The starting design is a 66-residue minibinder against an N-acetyltransferase domain-containing protein. Its first strand lies along a strand of the target, while its first helix reaches a neighbouring polar patch. All structures and outcomes here are computed, not measured in an experiment.

Target sequence: MLQRVEHLEIDPIKKVLKHATGPSEASLLKAVSMYKNDQAVLYKYGNKGCIGIALNHTNRARMCHIAVDEKYRNQGIALQMIKEIIRKYELTYIEAETDTEAVGFYKKCKFKIKSLGEKHPGVERFHCYLENEQLKSM

Starting binder: MPKFRVFYFFDFDTGEYGVNIKEEGVPGAIPIPLTQEQRRRLKRLLPEDELFTLEEIVEALREVLR

Here is the predicted structure of the unmutated complex.
Amino acid sequence: MLQRVEHLEIDPIKKVLKHATGPSEASLLKAVSMYKNDQAVLYKYGNKGCIGIALNHTNRARMCHIAVDEKYRNQGIALQMIKEIIRKYELTYIEAETDTEAVGFYKKCKFKIKSLGEKHPGVERFHCYLENEQLKSM
Amino acid sequence: MPKFRVFYFFDFDTGEYGVNIKEEGVPGAIPIPLTQEQRRRLKRLLPEDELFTLEEIVEALREVLR
């Protein structure tokens, strides 16, 4: 069951979040600021994983961060977190942007995949989303 | 009989804060834009984990938008 992270600065889940924020300390601080300013909400699944979402005015969500501790990967935790978020907010749409290394996970979860091309030298990005009937099958 | 809940948002397309008002069992939600301060105040009156009557929502909005 997901729990809202109220005090990210002191929560042990912060080190799991670092897997999703990029390599620099500046990237982590930017993510922490986003959650402190209530521009997104971070949830944790025990100490095993976390998911951060931003909700728009039509109850559509952007998945800002999703991470699972390396000790607990390949156990369906990421998919379970996504399913709980969809149910909690009664979402009609959820999206994420990812890379070639992670896009396979979204394909297995039945997300629709759209290439965004190479936004940086040698790095292809993908827009991944679920909507309407695909959300109901989750 | 309370049958409404709220979901607070920060719109990732427009950068606006607000609240979605959701009637249980009815598709869709009604967005109301708020300033960050108004949203913070409204969260104290209408927590996301609770159900409200329409009258309770209207009274809370009147207080916050005053």
């Amino acid at each position: 069951m997901l729990q809202r992270v109220e005090h990210l600065e002191i929560d042990p889940i912060k080190k799991v979040l670092k897997h999703a924020t990029g390599p620099s300390e500046a990237s982590l601080l930017k993510a922490v600021s986003m959650y402190k300013n209530d521009q997104a909400v971070l949830y944790k699944y025990g100490n095993k994983g976390c998911i951060g979402i931003a909700l728009n005015h039509t109850n559509r969500a952007r998945m800002c961060h999703i991470a699972v501790d390396e000790k607990y990967r390949n156990q369906g935790i990421a998919l379970q977190m996504i399913k709980e978020i969809i149910r909690k907010y009664e979402l009609t749409y959820i999206e994420a942007e990812t890379d070639t290394e992670a896009v396979g996970f979204y394909k297995k979860c039945k997300f629709k995949i759209k290439s965004l091309g190479e936004k940086h030298p040698g790095v292809e990005r993908f827009h991944c989303y679920l909507e309407n009937e695909q959300l109901k099958s989750m | 009989m309370p049958k409404f809940r709220v979901f607070y948002f920060f719109d990732f397309d427009t950068g606006e804060y607000g609240v979605n008002i959701k009637e249980e069992g009815v598709p869709g939600a009604i967005p109301i834009p708020l300033t960050q301060e108004q949203r913070r105040r409204l969260k104290r009156l209408l927590p996301e984990d609770e159900l409200f009557t329409l009258e309770e929502i209207v009274e809370a909005l009147r207080e916050v938008l005053r």

The two strands meet through a backbone hydrogen bond between binder F10 and target L55. Just beyond it, binder F12 nestles among target A54, L55, N56, R60, A61 and R62. The binder's helix addresses target N37 and D38, and its acidic loop residues E48 and D49 pair with target R4 and K88. Each candidate is made from the best design so far, called the reference, and compared with it.

## Candidate 1: F7W/A29P

Binder F7, in the first strand, rests against target Y89, while the loop residue A29 has no lasting contact. The pair of changes is a predicted gain and becomes the reference. W7 keeps Y89 and also reaches target E90, and P29 meets target N59. Both add contact surface, so either could be responsible.

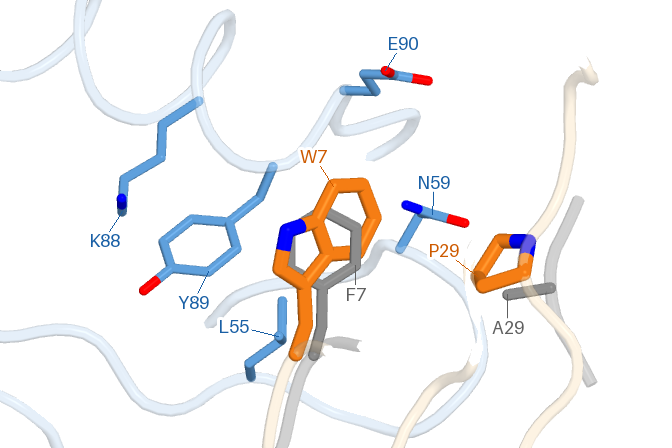
F7W/A29P near target N59, Y89 and E90, with old side chains in gray, new ones in orange and target residues in blue. Dashes in these pictures mark polar contacts in a single prediction; some don't hold up in repeat predictions, and the text doesn't count them.

## Candidate 2: W7Y/F12D/P31I

Binder W7 touches target Y89 and E90, F12 fills the site around target A54 and R62, and P31 in the third strand leans on target H57. This candidate ranks far lower, and no reliable binding arrangement emerges. Putting a charged aspartate in the snug site of F12 is a plausible cause, though the other changes may contribute.

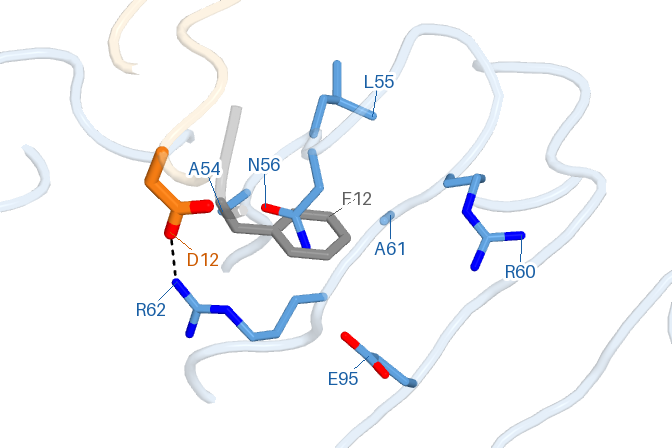
F12D among target A54, L55, N56, R60, A61 and R62.

## Candidate 3: D11Y/P29T

In the first strand, binder D11 lies against target N56 and hydrogen-bonds to H57; binder P29 touches target N59. Replacing both is expected to hurt greatly. The binder can no longer be placed with confidence, perhaps because tyrosine cannot reproduce aspartate's short polar contact, or because the loop loses proline's stiffness.

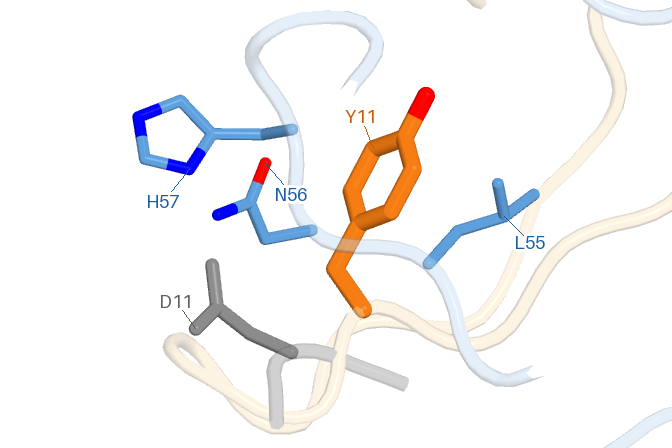
D11Y beside target L55, N56 and H57.

## Candidate 4: F9M/Y17L

Binder F9 covers target L55, N56 and H57, while Y17 in the second strand only grazes target N37, D38 and Q39. The result is a poorer predicted binder. M9 keeps the same partners, but L17 has none, and binder N20 loses its hold on target N56 and H57. The two rings may help seat the sheet against the target.

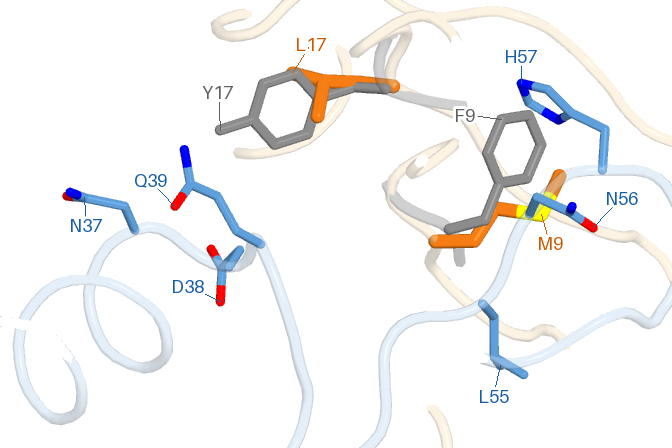
F9M/Y17L with target N37 to Q39 and L55 to H57.

## Candidate 5: E48K

Binder E48 forms a salt bridge from its loop to target R4. Reversing its charge brings a large predicted loss, leaving the placement of the binder uncertain. A likely explanation is that lysine turns an attraction to the positive arginine into a repulsion.

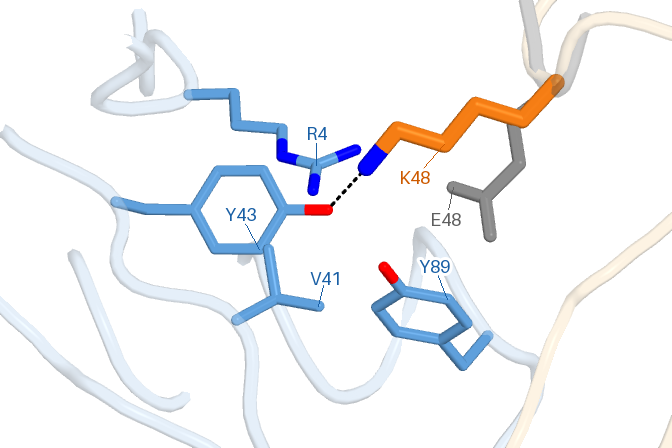
E48K near target R4, V41, Y43 and Y89.

## Candidate 6: F9N/D11L/D13E

Binder F9 and D11 share the target stretch from L55 to H57, and the loop residue D13 just brushes target N56 and R62. The combination ranks far lower and yields no dependable complex. Asparagine offers less nonpolar surface than phenylalanine, and leucine's side chain cannot hydrogen-bond, so the strand may lose two kinds of contact at once.

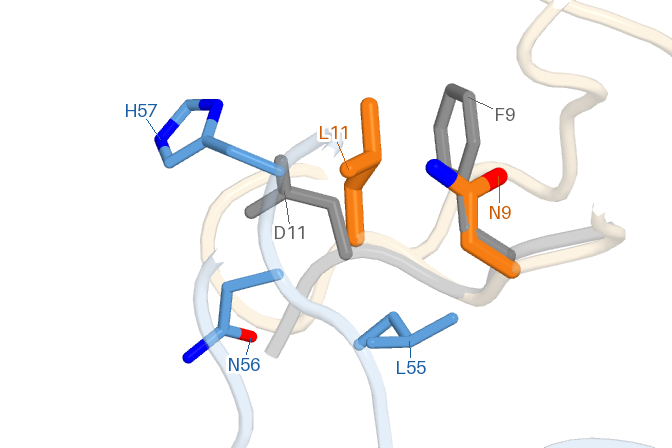
F9N/D11L against target L55, N56 and H57.

## Candidate 7: F10Y/D11Y/F12D

These binder neighbours sit at the centre of the interface: F10 on target Q39 and L55, D11 on N56 and H57, and F12 around A54 and R62. Changing them together gives a far poorer predicted binder with no trustworthy placement. D11Y and F12D each appear in an earlier large loss, which casts suspicion on both without isolating either.

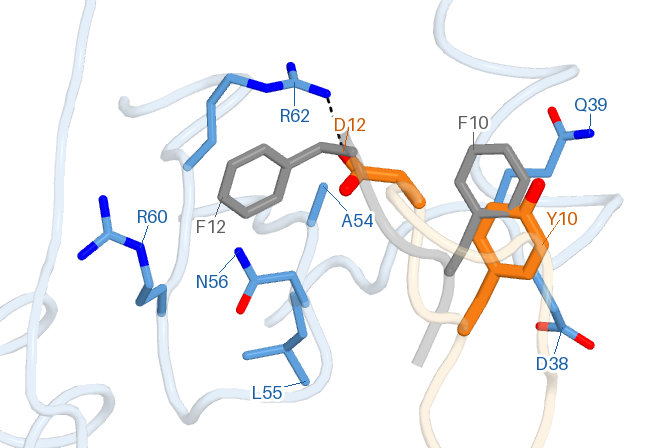
F10Y/F12D with target Q39, A54, L55, N56 and R62.

## Candidate 8: F10T

Binder F10 lays its ring on target Q39 and bonds through its backbone to target L55. With threonine the ranking is essentially unchanged, and the reference stays. T10 preserves both contacts and adds a hydrogen bond to the backbone of target D38. The ring therefore seems dispensable, at least when a small residue suited to strands replaces it.

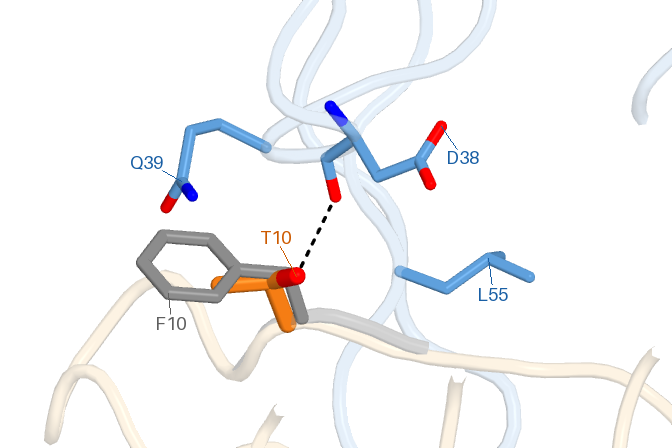
F10T beside target D38, Q39 and L55.

## Candidate 9: W7M/P33F/F52Y

Binder W7 sits on target Y89 and E90, whereas P33 in the third strand and F52 in a loop make no sustained contact. Together the changes are expected to help, and all three carry forward. M7 retains Y89, F33 reaches target H57, and Y52 stays off the interface. Binder R5 also gains a salt bridge to target E90, and binder Y17 a hydrogen bond to target Q39. The new ring against H57 may account for the gain, but it is not tested alone.

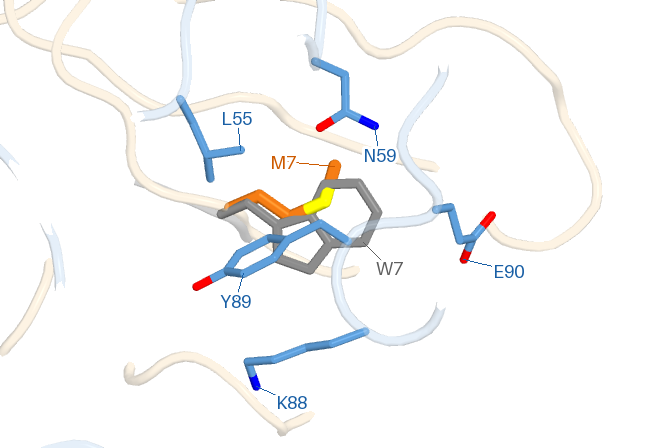
W7M near target N59, K88, Y89 and E90.

## Candidate 10: R39Q

Binder R39, in the first helix, lies against target D38 and hydrogen-bonds to its backbone. Glutamine here ranks higher and joins the reference. It only skims D38, but binder R40 now forms a salt bridge with that aspartate, and binder Y17 settles against it. Removing one arginine appears to let a better placed one take over.

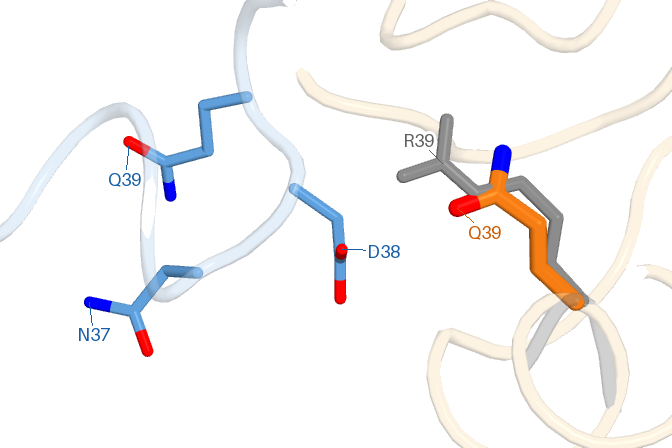
Binder R39Q facing target N37, D38 and Q39.

## Candidate 11: M7W/L46V

In the current reference, binder M7 touches target N59 and Y89, and the loop residue L46 has no regular target partner. The candidate is a better predicted binder, so both changes are kept. W7 spans N59, Y89 and E90, while V46 remains out of contact. Tryptophan's broad ring is the more visible explanation, although valine could act indirectly through the binder's fold.

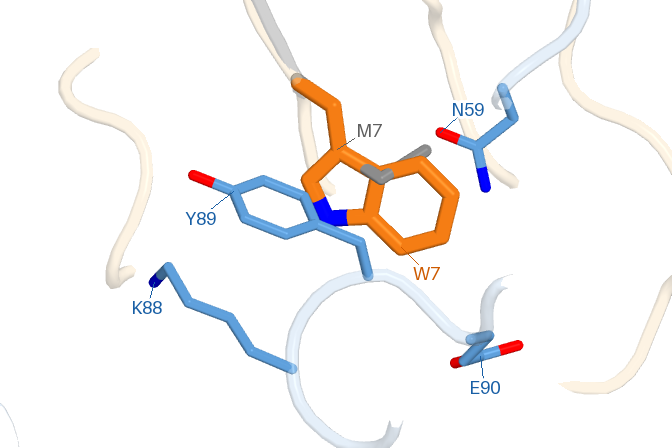
M7W with target N59, K88, Y89 and E90.

## Candidate 12: E48Y

Binder E48 now hydrogen-bonds to target Y89 as well as pairing with target R4. Tyrosine makes no appreciable predicted difference and is not adopted. Y48 lies against target R4 and V41, so packing may compensate for the lost polar contacts. This suggests that E48K suffers from its positive charge more than from the missing salt bridge.

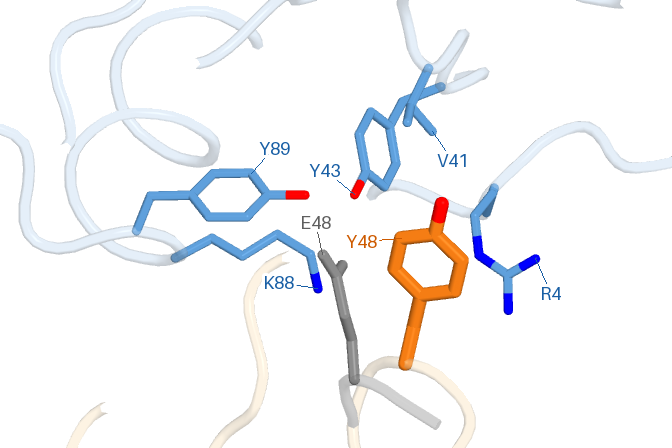
E48Y near target R4, V41 and Y89.

## Candidate 13: F10H

Binder F10 still contacts target Q39 and the backbone of L55. Histidine in its place is a large predicted loss. H10 keeps both contacts and even bonds to the backbone of target Q39, but binder W7, Q36 and R40 lose contacts with target N59, D38 and K36, respectively. A subtle shift of the binder is possible; the local contacts do not explain why histidine fares so much worse than threonine.

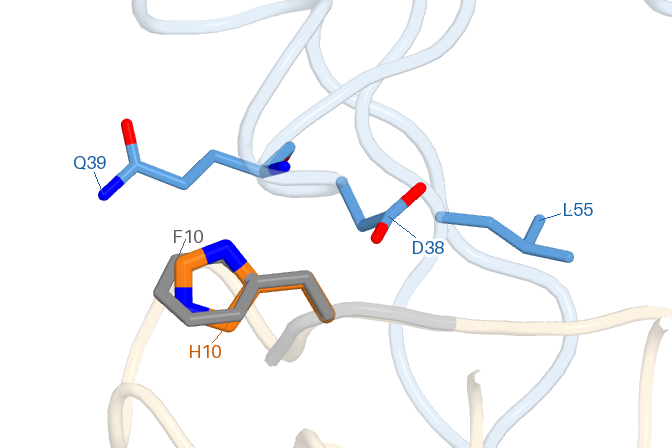
F10H beside target D38, Q39 and L55.

## Candidate 14: Q36H/R40Y

On the binder's helix, Q36 hydrogen-bonds to target N37 and D38, while R40 bonds to the backbone of target K36 and pairs with D38. This candidate ranks about level with the reference, which is retained. H36 keeps the hydrogen bonds and adds packing against N37 and D38, whereas Y40 loses touch with the target. A gain at one position may offset a loss at the other.

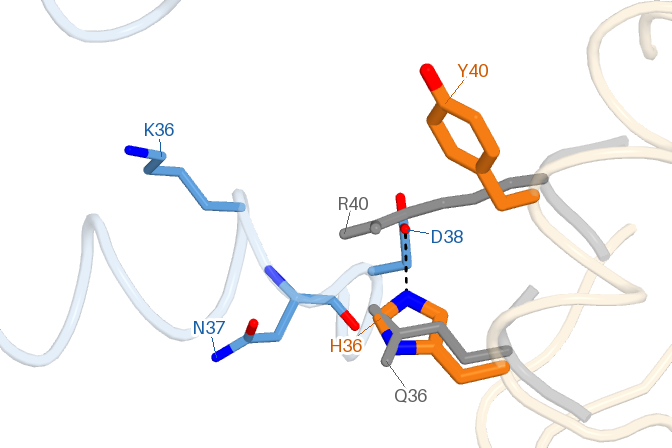
Q36H/R40Y facing target K36, N37 and D38.

## Candidate 15: W7Q/F12M

Binder W7 covers target N59, Y89 and E90, and F12 occupies its site between target A54 and R62. Exchanging both rings is expected to hurt. Q7 holds only Y89, and M12 touches target A54, R62 and C64; binder D11 also loses its hydrogen bonds to target H57. The flexible side chains probably fill these sites less well, and a new salt bridge from binder D13 to target R62 does not make up the difference.

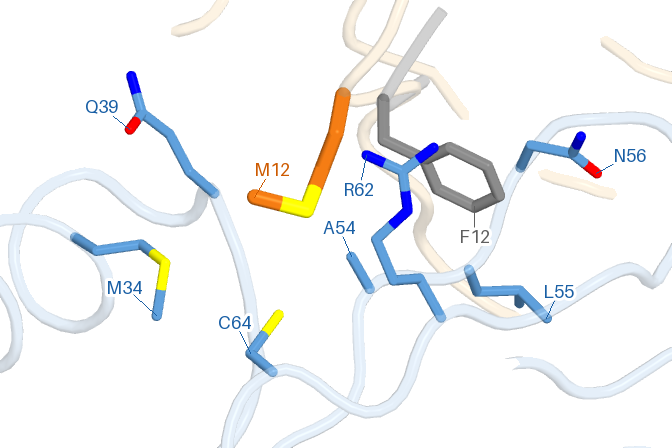
F12M among target A54, L55, N56, R62 and C64.

## Candidate 16: F9V/D11H

Binder F9 lies along target L55 to H57, and D11 touches N56 while bonding to both the backbone and side chain of H57. The predicted effect is neutral, and neither change is kept. V9 retains the same partners, while H11 keeps N56 but gives up the hydrogen bonds. Binder F12 trades some contacts for target M34 and C64, and binder W7 gains target L55, so repacking may absorb the changes.

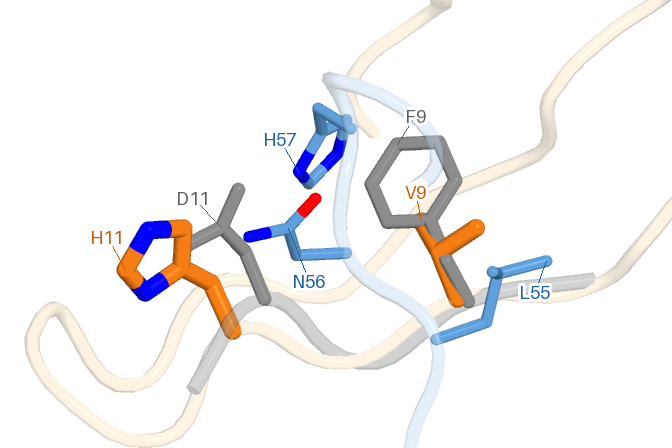
F9V/D11H against target L55, N56 and H57.

## Candidate 17: K3R/W7Q/Q36P

Binder K3, in a loop, has no stable target contact; W7 covers target N59, Y89 and E90; and Q36 bonds to target N37 and D38. The trio ranks far lower. R3 stays clear of the target, Q7 touches target L55 and Y89, and P36 makes no lasting contact. Losing the large ring and the helix's hydrogen bonds together probably explains the drop, and proline may also alter the helix.

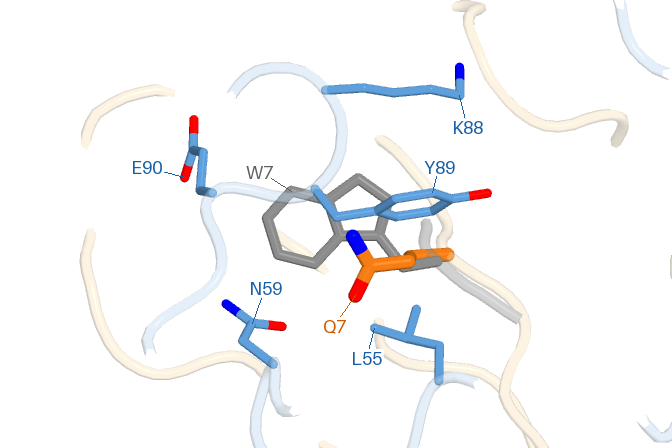
W7Q near target L55, N59, Y89 and E90.

## The resulting design and what the target favors

Candidate 11 is the best overall and a far better predicted binder than the start. It carries F7W/A29P/P33F/R39Q/L46V/F52Y.

Final binder: MPKFRVWYFFDFDTGEYGVNIKEEGVPGPIPIFLTQEQQRRLKRLVPEDELYTLEEIVEALREVLR

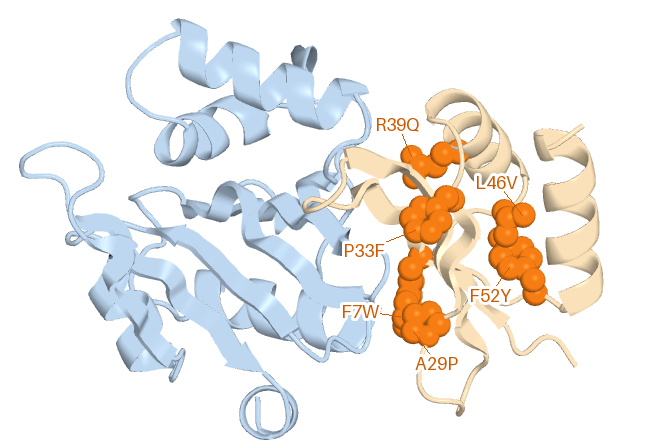
The final complex, with the target in pale blue, the binder in pale orange and side chains that differ from the start as orange spheres.

The predictions favor a binder strand bonded to the backbone of target L55, with a large ring near each end: tryptophan at binder position 7 against target N59, Y89 and E90, and phenylalanine at 12 between target A54 and R62. Both preferences are inferred from combined changes. Between them there is more freedom, as position 10 accepts phenylalanine or threonine, and valine with histidine can replace F9 and D11. Binder P29 and F33 extend the packing to target N59 and H57, though their separate contributions are unknown.

Around target N37 and D38, the predictions favor a hydrogen-bonding side chain at binder position 36 and glutamine over arginine at 39, with binder R40 and K43 supplying salt bridges in the final design. Facing target R4, binder position 48 can be glutamate or tyrosine.

The clearest choices to avoid are lysine at binder position 48 and histidine at 10, each a large predicted loss on its own. Aspartate at 12, tyrosine at 11, glutamine at 7 and proline at 36 also look unfavorable, although they are seen only alongside other changes.